A minibinder against threonylcarbamoyl-AMP synthase

The target is threonylcarbamoyl-AMP synthase from Pseudomonadota: MYFYSNNLIAKVRKHIKNGGLIAYPTESCYGIGCDPFNHKAIDKIIKIKLRNKQKGLIVIAGSKKQLTKLVPTSILYRDENELNRYWPGPFSLILPVTNKVPKNLIGKHKKIAVRVTKHQLVKQLCKNLNLPLVSTSANKSGFKSTRNYRECKRQFGKQLMVLPGITSFNKKPSTIIDWDTKKILRGK

The starting binder has 63 residues: MTKEEKELKKILREFAKVLDQWNKSDGKKGEKLLDKVLDIANEFQALAREYGIEYEEVASLPN

All structures and binding outcomes here come from computational predictions of the interface, not from measurements.

The first mutant is Leu19→Phe, in the binder's first helix, where leucine rests against target Tyr4 and Pro164. Predicted binding is much stronger, and this mutant becomes the baseline. Phenylalanine keeps both partners and reaches target Tyr2, probably filling this aromatic patch more fully. Nearby, binder Asn23 gains a hydrogen bond to the backbone of target Phe3, while binder Asp20 loses its bond to target Ser5.

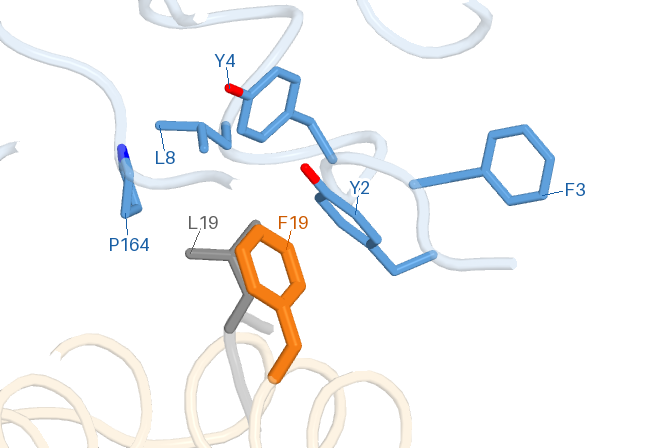
Leu19→Phe, with the old side chain in gray, the new one in orange, and target Tyr2, Phe3, Tyr4, Leu8 and Pro164 in blue. Only one of the repeated predictions is pictured each time, with dashes for its possible hydrogen bonds; the text goes by what most predictions agree on, which may be fewer bonds.

Leu34→Tyr + Ala48→Asp + Glu54→Ser alters the second helix and the loop after it. Leu34 contacts target Pro164, Ala48 grazes target Phe169, and Glu54 lies against target Phe169 and Asn170. The predicted effect is strongly negative, so the baseline stays. No reliable bound arrangement emerges, leaving no contacts to show which replacement is responsible.

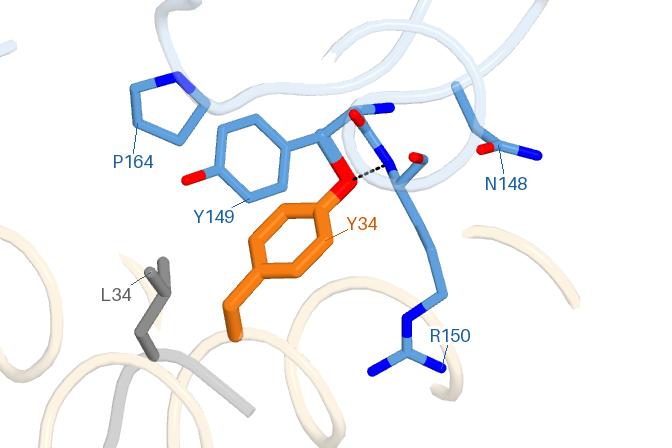
Leu34→Tyr, with target Asn148, Tyr149, Arg150 and Pro164.

Leu34→Ile + Glu54→Arg + Glu56→Pro revisits two of those positions and adds Glu56, which brushes target Lys118 and His119 from the third helix. This combination is predicted to weaken binding greatly and is dropped. Its placement on the target is also uncertain. Proline may disturb the helix, but its effect cannot be separated from the others.

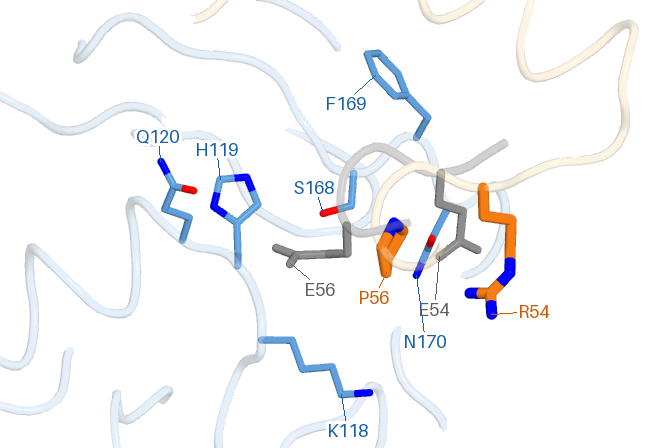
Glu54→Arg + Glu56→Pro, with target Lys118, His119, Phe169 and Asn170.

Glu54→Asp shortens the loop side chain beside target Phe169 and Asn170 while keeping its charge. Predicted binding is about the same, and the baseline keeps glutamate. Aspartate hydrogen-bonds to target Ser168 and the backbone of Phe169, but binder Tyr55 loses its backbone hydrogen bond to target Ser168. The gains and losses may cancel.

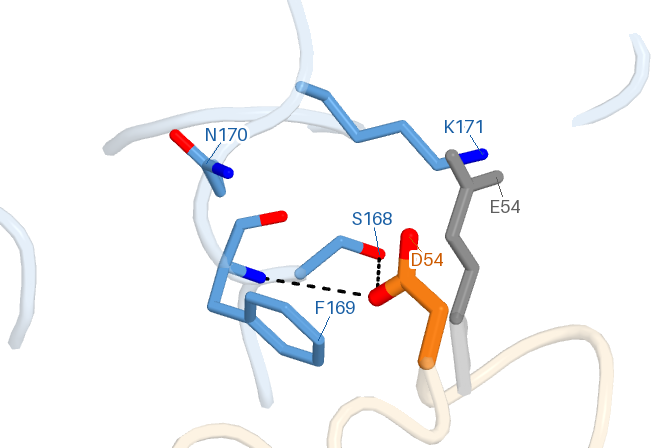
Glu54→Asp, with target Ser168, Phe169, Asn170 and Lys171.

In Leu12→Phe + Asp39→Ala + Asn42→Ile, the original Leu12 lightly touches target Ile166, Asp39 forms a salt bridge with target Arg150, and Asn42 skims target Asn148 and Arg150. Predicted binding is much weaker, and none is kept. Phe12 reaches target Met1, Tyr2 and Ile166, but Ala39 and Ile42 make no lasting contact, and binder Asp35 and Gln45 lose hydrogen bonds to target Arg150 and Arg147, respectively. Stripping polar groups from the second helix may cost more than the new ring supplies.

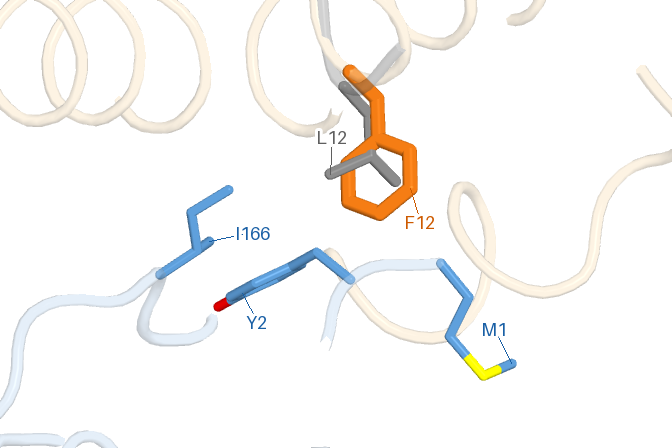
Leu12→Phe, with target Met1, Tyr2 and Ile166.

Ala16→Glu + Leu38→Val + Glu54→Leu spans the first two helices and the loop. Ala16 just reaches target Met1 and Tyr2, Leu38 sits against target Tyr149 and Arg150, and Glu54 meets target Phe169 and Asn170. The predicted effect is positive, and all three replacements join Phe19 in the baseline. Glu16 contacts target Met1 and hydrogen-bonds to its backbone, Val38 and Leu54 keep their predecessors' partners, and binder Asn42 settles against target Asn148. The added bond could help, as could a nonpolar neighbor for target Phe169, but no replacement can be credited alone.

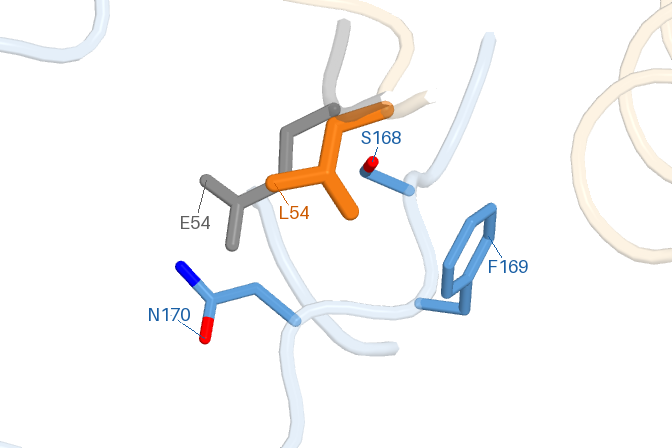
Glu54→Leu, with target Ser168, Phe169 and Asn170.

Next comes Val38→Phe + Gln45→Ser + Glu56→Asn. Val38 contacts target Tyr149 and Arg150, Gln45 hydrogen-bonds to target Thr167 and the backbone of Arg147, and Glu56 now bonds to target Ser168. Predicted binding is weaker, leaving the baseline in place. Phe38 finds a broad surface that includes target Tyr30, Phe143 and Tyr149, but the binder shifts, parting its Glu16 from target Met1 and its Phe19 from target Pro164. Ser45 holds only target Thr167, and Asn56 merely grazes target Phe169. The ring's new contacts may come at the expense of the fit elsewhere.

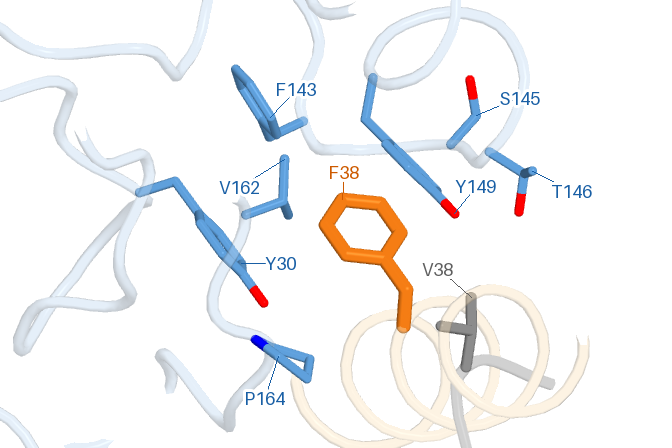
Val38→Phe, with target Tyr30, Phe143, Tyr149 and Pro164.

Asp39→Gln removes the charge from a second-helix residue that pairs with target Arg150. The predicted effect is neutral, and aspartate stays. Glutamine makes only glancing contact with the arginine, and binder Asp35 loses its salt bridge there too. These charge pairs seem to contribute little, perhaps because water competes for them.

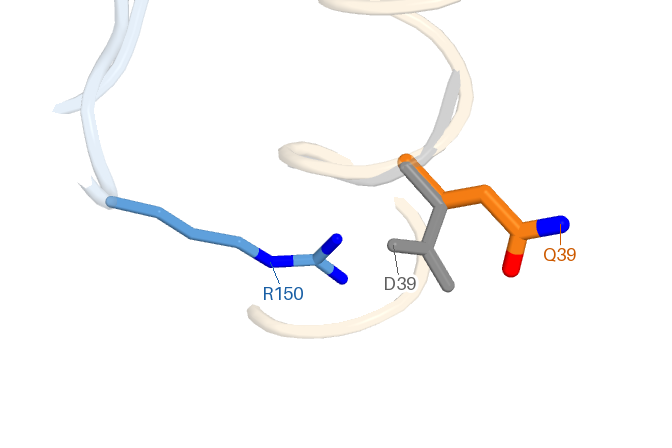
Asp39→Gln, with target Arg150.

Glu16→Thr replaces the first-helix residue that hydrogen-bonds to the backbone of target Met1. Predicted binding hardly changes, so the baseline stands. Threonine only brushes target Met1 and Tyr2, which suggests that the bond is dispensable and is unlikely to explain the earlier gain by itself.

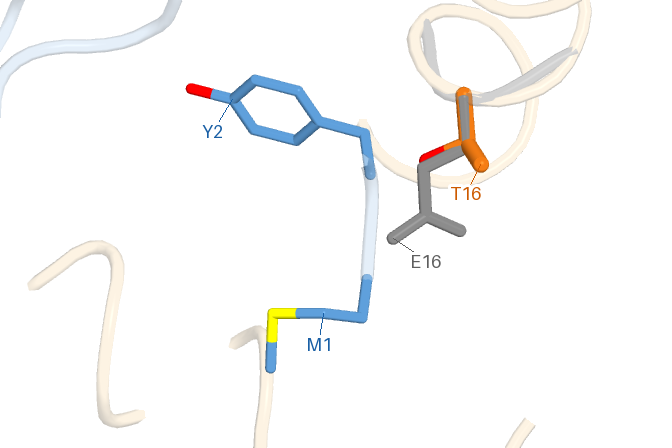
Glu16→Thr, with target Met1 and Tyr2.

In Asn23→Gln + Asn42→Asp + Leu54→Ser, the original Asn23 bonds to the backbone of target Phe3 and Ser5, Asn42 touches target Asn148, and Leu54 rests on target Phe169 and Asn170. The mutant is predicted to bind about as well as the baseline and is not adopted. Gln23 preserves the backbone bonds, presumably because it retains an amide. Asp42 forms a salt bridge with target Arg150, while Ser54 has little contact with the target. These changes may be individually small or may offset one another.

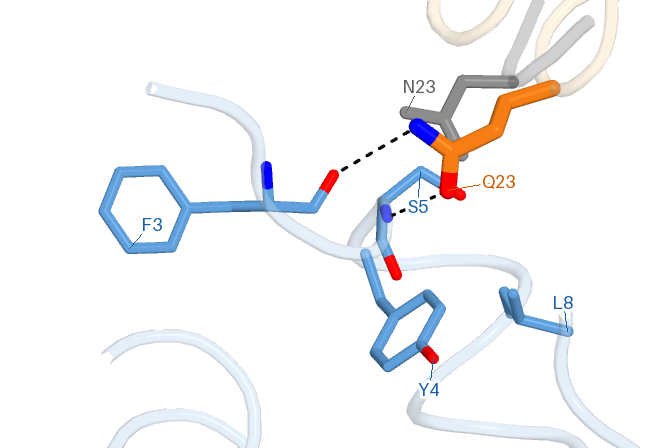
Asn23→Gln, with target Phe3, Tyr4, Ser5 and Leu8.

Ala48→Arg puts a long, charged side chain in the second helix, where alanine grazes target Phe169. The replacement is predicted to weaken binding and is discarded. Arginine bonds to the backbone of target Thr167, but binder Gln45 loses its packing there and its bond to target Arg147, and binder Tyr55 loses its bond to target Ser168. The added bulk probably disrupts an existing polar network.

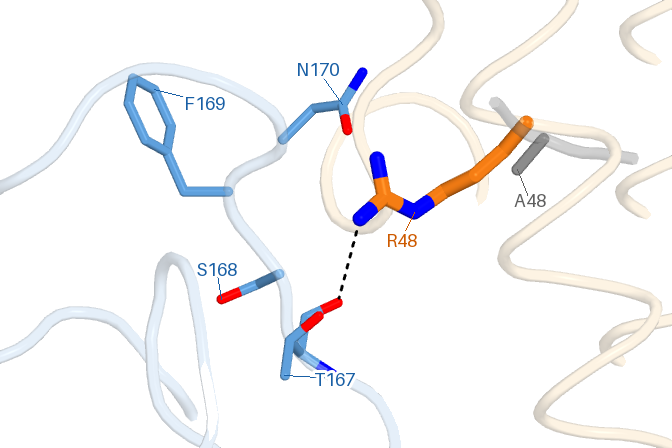
Ala48→Arg, with target Thr167, Ser168, Phe169 and Asn170.

Phe15→Gln exchanges a first-helix ring that lies against target Tyr2, Gly165 and Ile166 for an amide. The predicted effect is large and negative, so phenylalanine stays. Of those partners, glutamine keeps only Ile166. This largely nonpolar patch appears to need a broad hydrophobic side chain, and contacts gained elsewhere do not compensate.

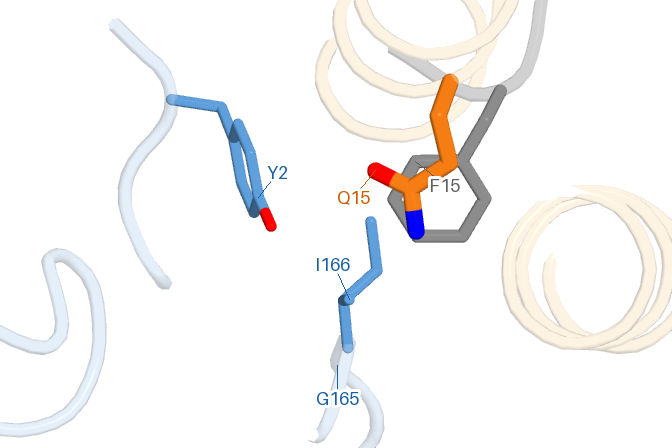
Phe15→Gln, with target Tyr2, Gly165 and Ile166.

Phe15→Thr + Phe19→Trp + Leu34→Met changes that same ring along with Phe19, which contacts target Tyr2, Tyr4 and Pro164, and Leu34, which also meets that proline. Predicted binding is far weaker, and the baseline is retained. Trp19 spreads onto target Phe3, Leu121 and Gly165, and Met34 adds target Tyr149, but Thr15 keeps only target Tyr2. The binder shifts, and its Asn23 loses the bond to target Ser5. Losing Phe15 is a plausible cause given the preceding mutant, though tryptophan's bulk may contribute.

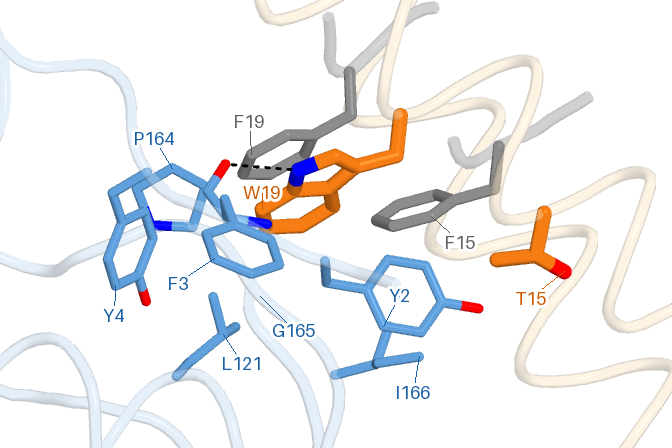
Phe19→Trp + Phe15→Thr, with target Tyr2, Tyr4, Leu121, Pro164 and Ile166.

Glu16→Lys + Asn42→Asp + Gln45→Ser changes the binder's contacts with target Met1, with target Asn148, and with target Arg147 and Thr167, respectively. The predicted effect is negative, and the mutant is set aside. Lys16 touches target Met1 without a hydrogen bond, Asp42 only skims target Asn148 and Arg150, and Ser45 keeps just the bond to the backbone of target Thr167. Binder Phe19 also leaves target Pro164. Both mutants containing Ser45 lose ground, hinting that glutamine's reach matters, although neither isolates it.

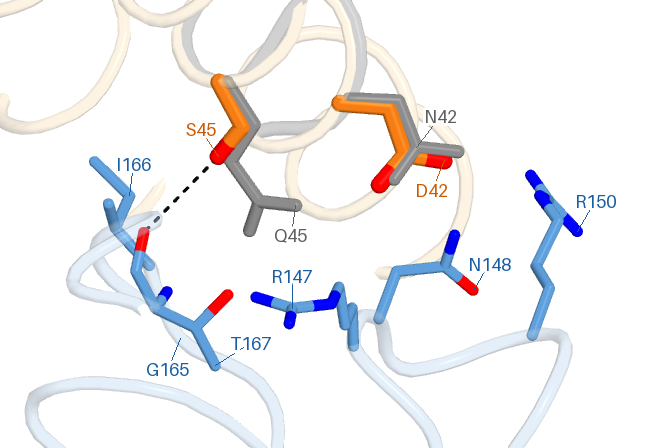
Gln45→Ser + Asn42→Asp, with target Arg147, Asn148, Arg150 and Thr167.

In Glu16→Val + Asn23→Tyr + Arg49→Ile, the original Glu16 and Asn23 bond to the target's N-terminal backbone, while Arg49 rests on target Phe169 near the like charges of target Arg147 and Lys171. Predicted binding is much weaker, and the baseline holds. No dependable complex emerges to explain why. Losing the amide at binder position 23 may matter, and any relief of charge repulsion appears insufficient.

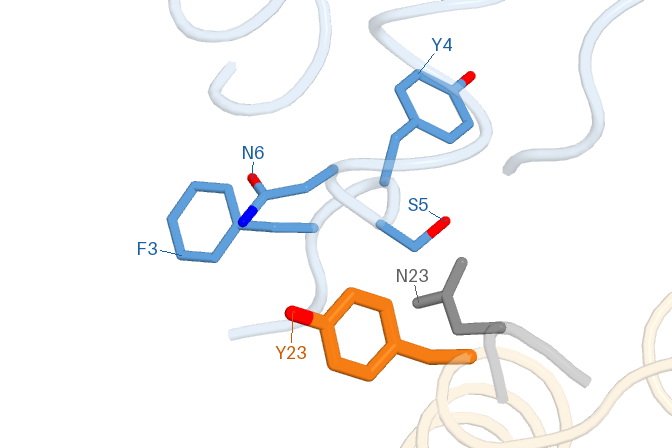
Asn23→Tyr, with target Phe3, Tyr4, Ser5 and Asn6.

The best design carries Ala16→Glu + Leu19→Phe + Leu38→Val + Glu54→Leu. Its interface is modelled with confidence, and its predicted binding is much stronger than that of the starting binder.

Its sequence is: MTKEEKELKKILREFEKVFDQWNKSDGKKGEKLLDKVVDIANEFQALAREYGILYEEVASLPN

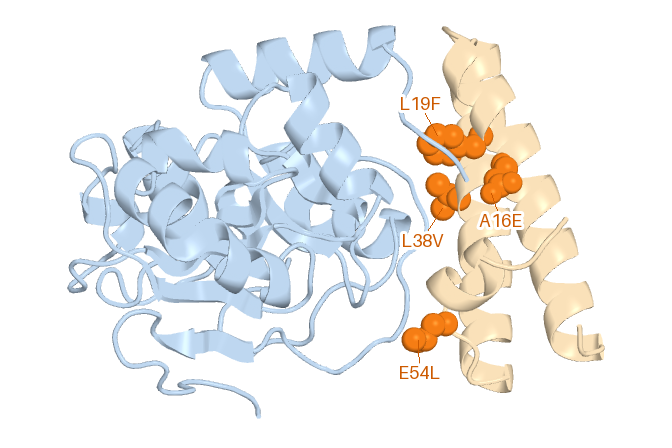
The final complex, with the target in pale blue, the binder in pale orange and the side chains that differ from the start as orange spheres.

The predictions favor a binder with phenylalanines at positions 15 and 19, covering target Tyr2, Tyr4 and Pro164 through Ile166. Single replacements support both choices. Less directly, they favor an amide at binder position 23 for the backbone of target Phe3 and Ser5, and glutamine at 45 to span target Arg147 and Thr167. Aliphatic side chains at binder positions 34 and 38 appear to suit target Pro164 and Tyr149, and a small residue at 48 seems to leave room for neighboring hydrogen bonds.

Binder positions 16, 39 and 54 tolerate some variation, and salt bridges to target Arg150 appear optional. The predictions disfavor a polar residue at binder position 15 and arginine at 48. On the weaker evidence of combined replacements, they also caution against shortening Gln45, making both 39 and 42 nonpolar, or adding large rings that gain local contacts while the rest of the binder slips out of place.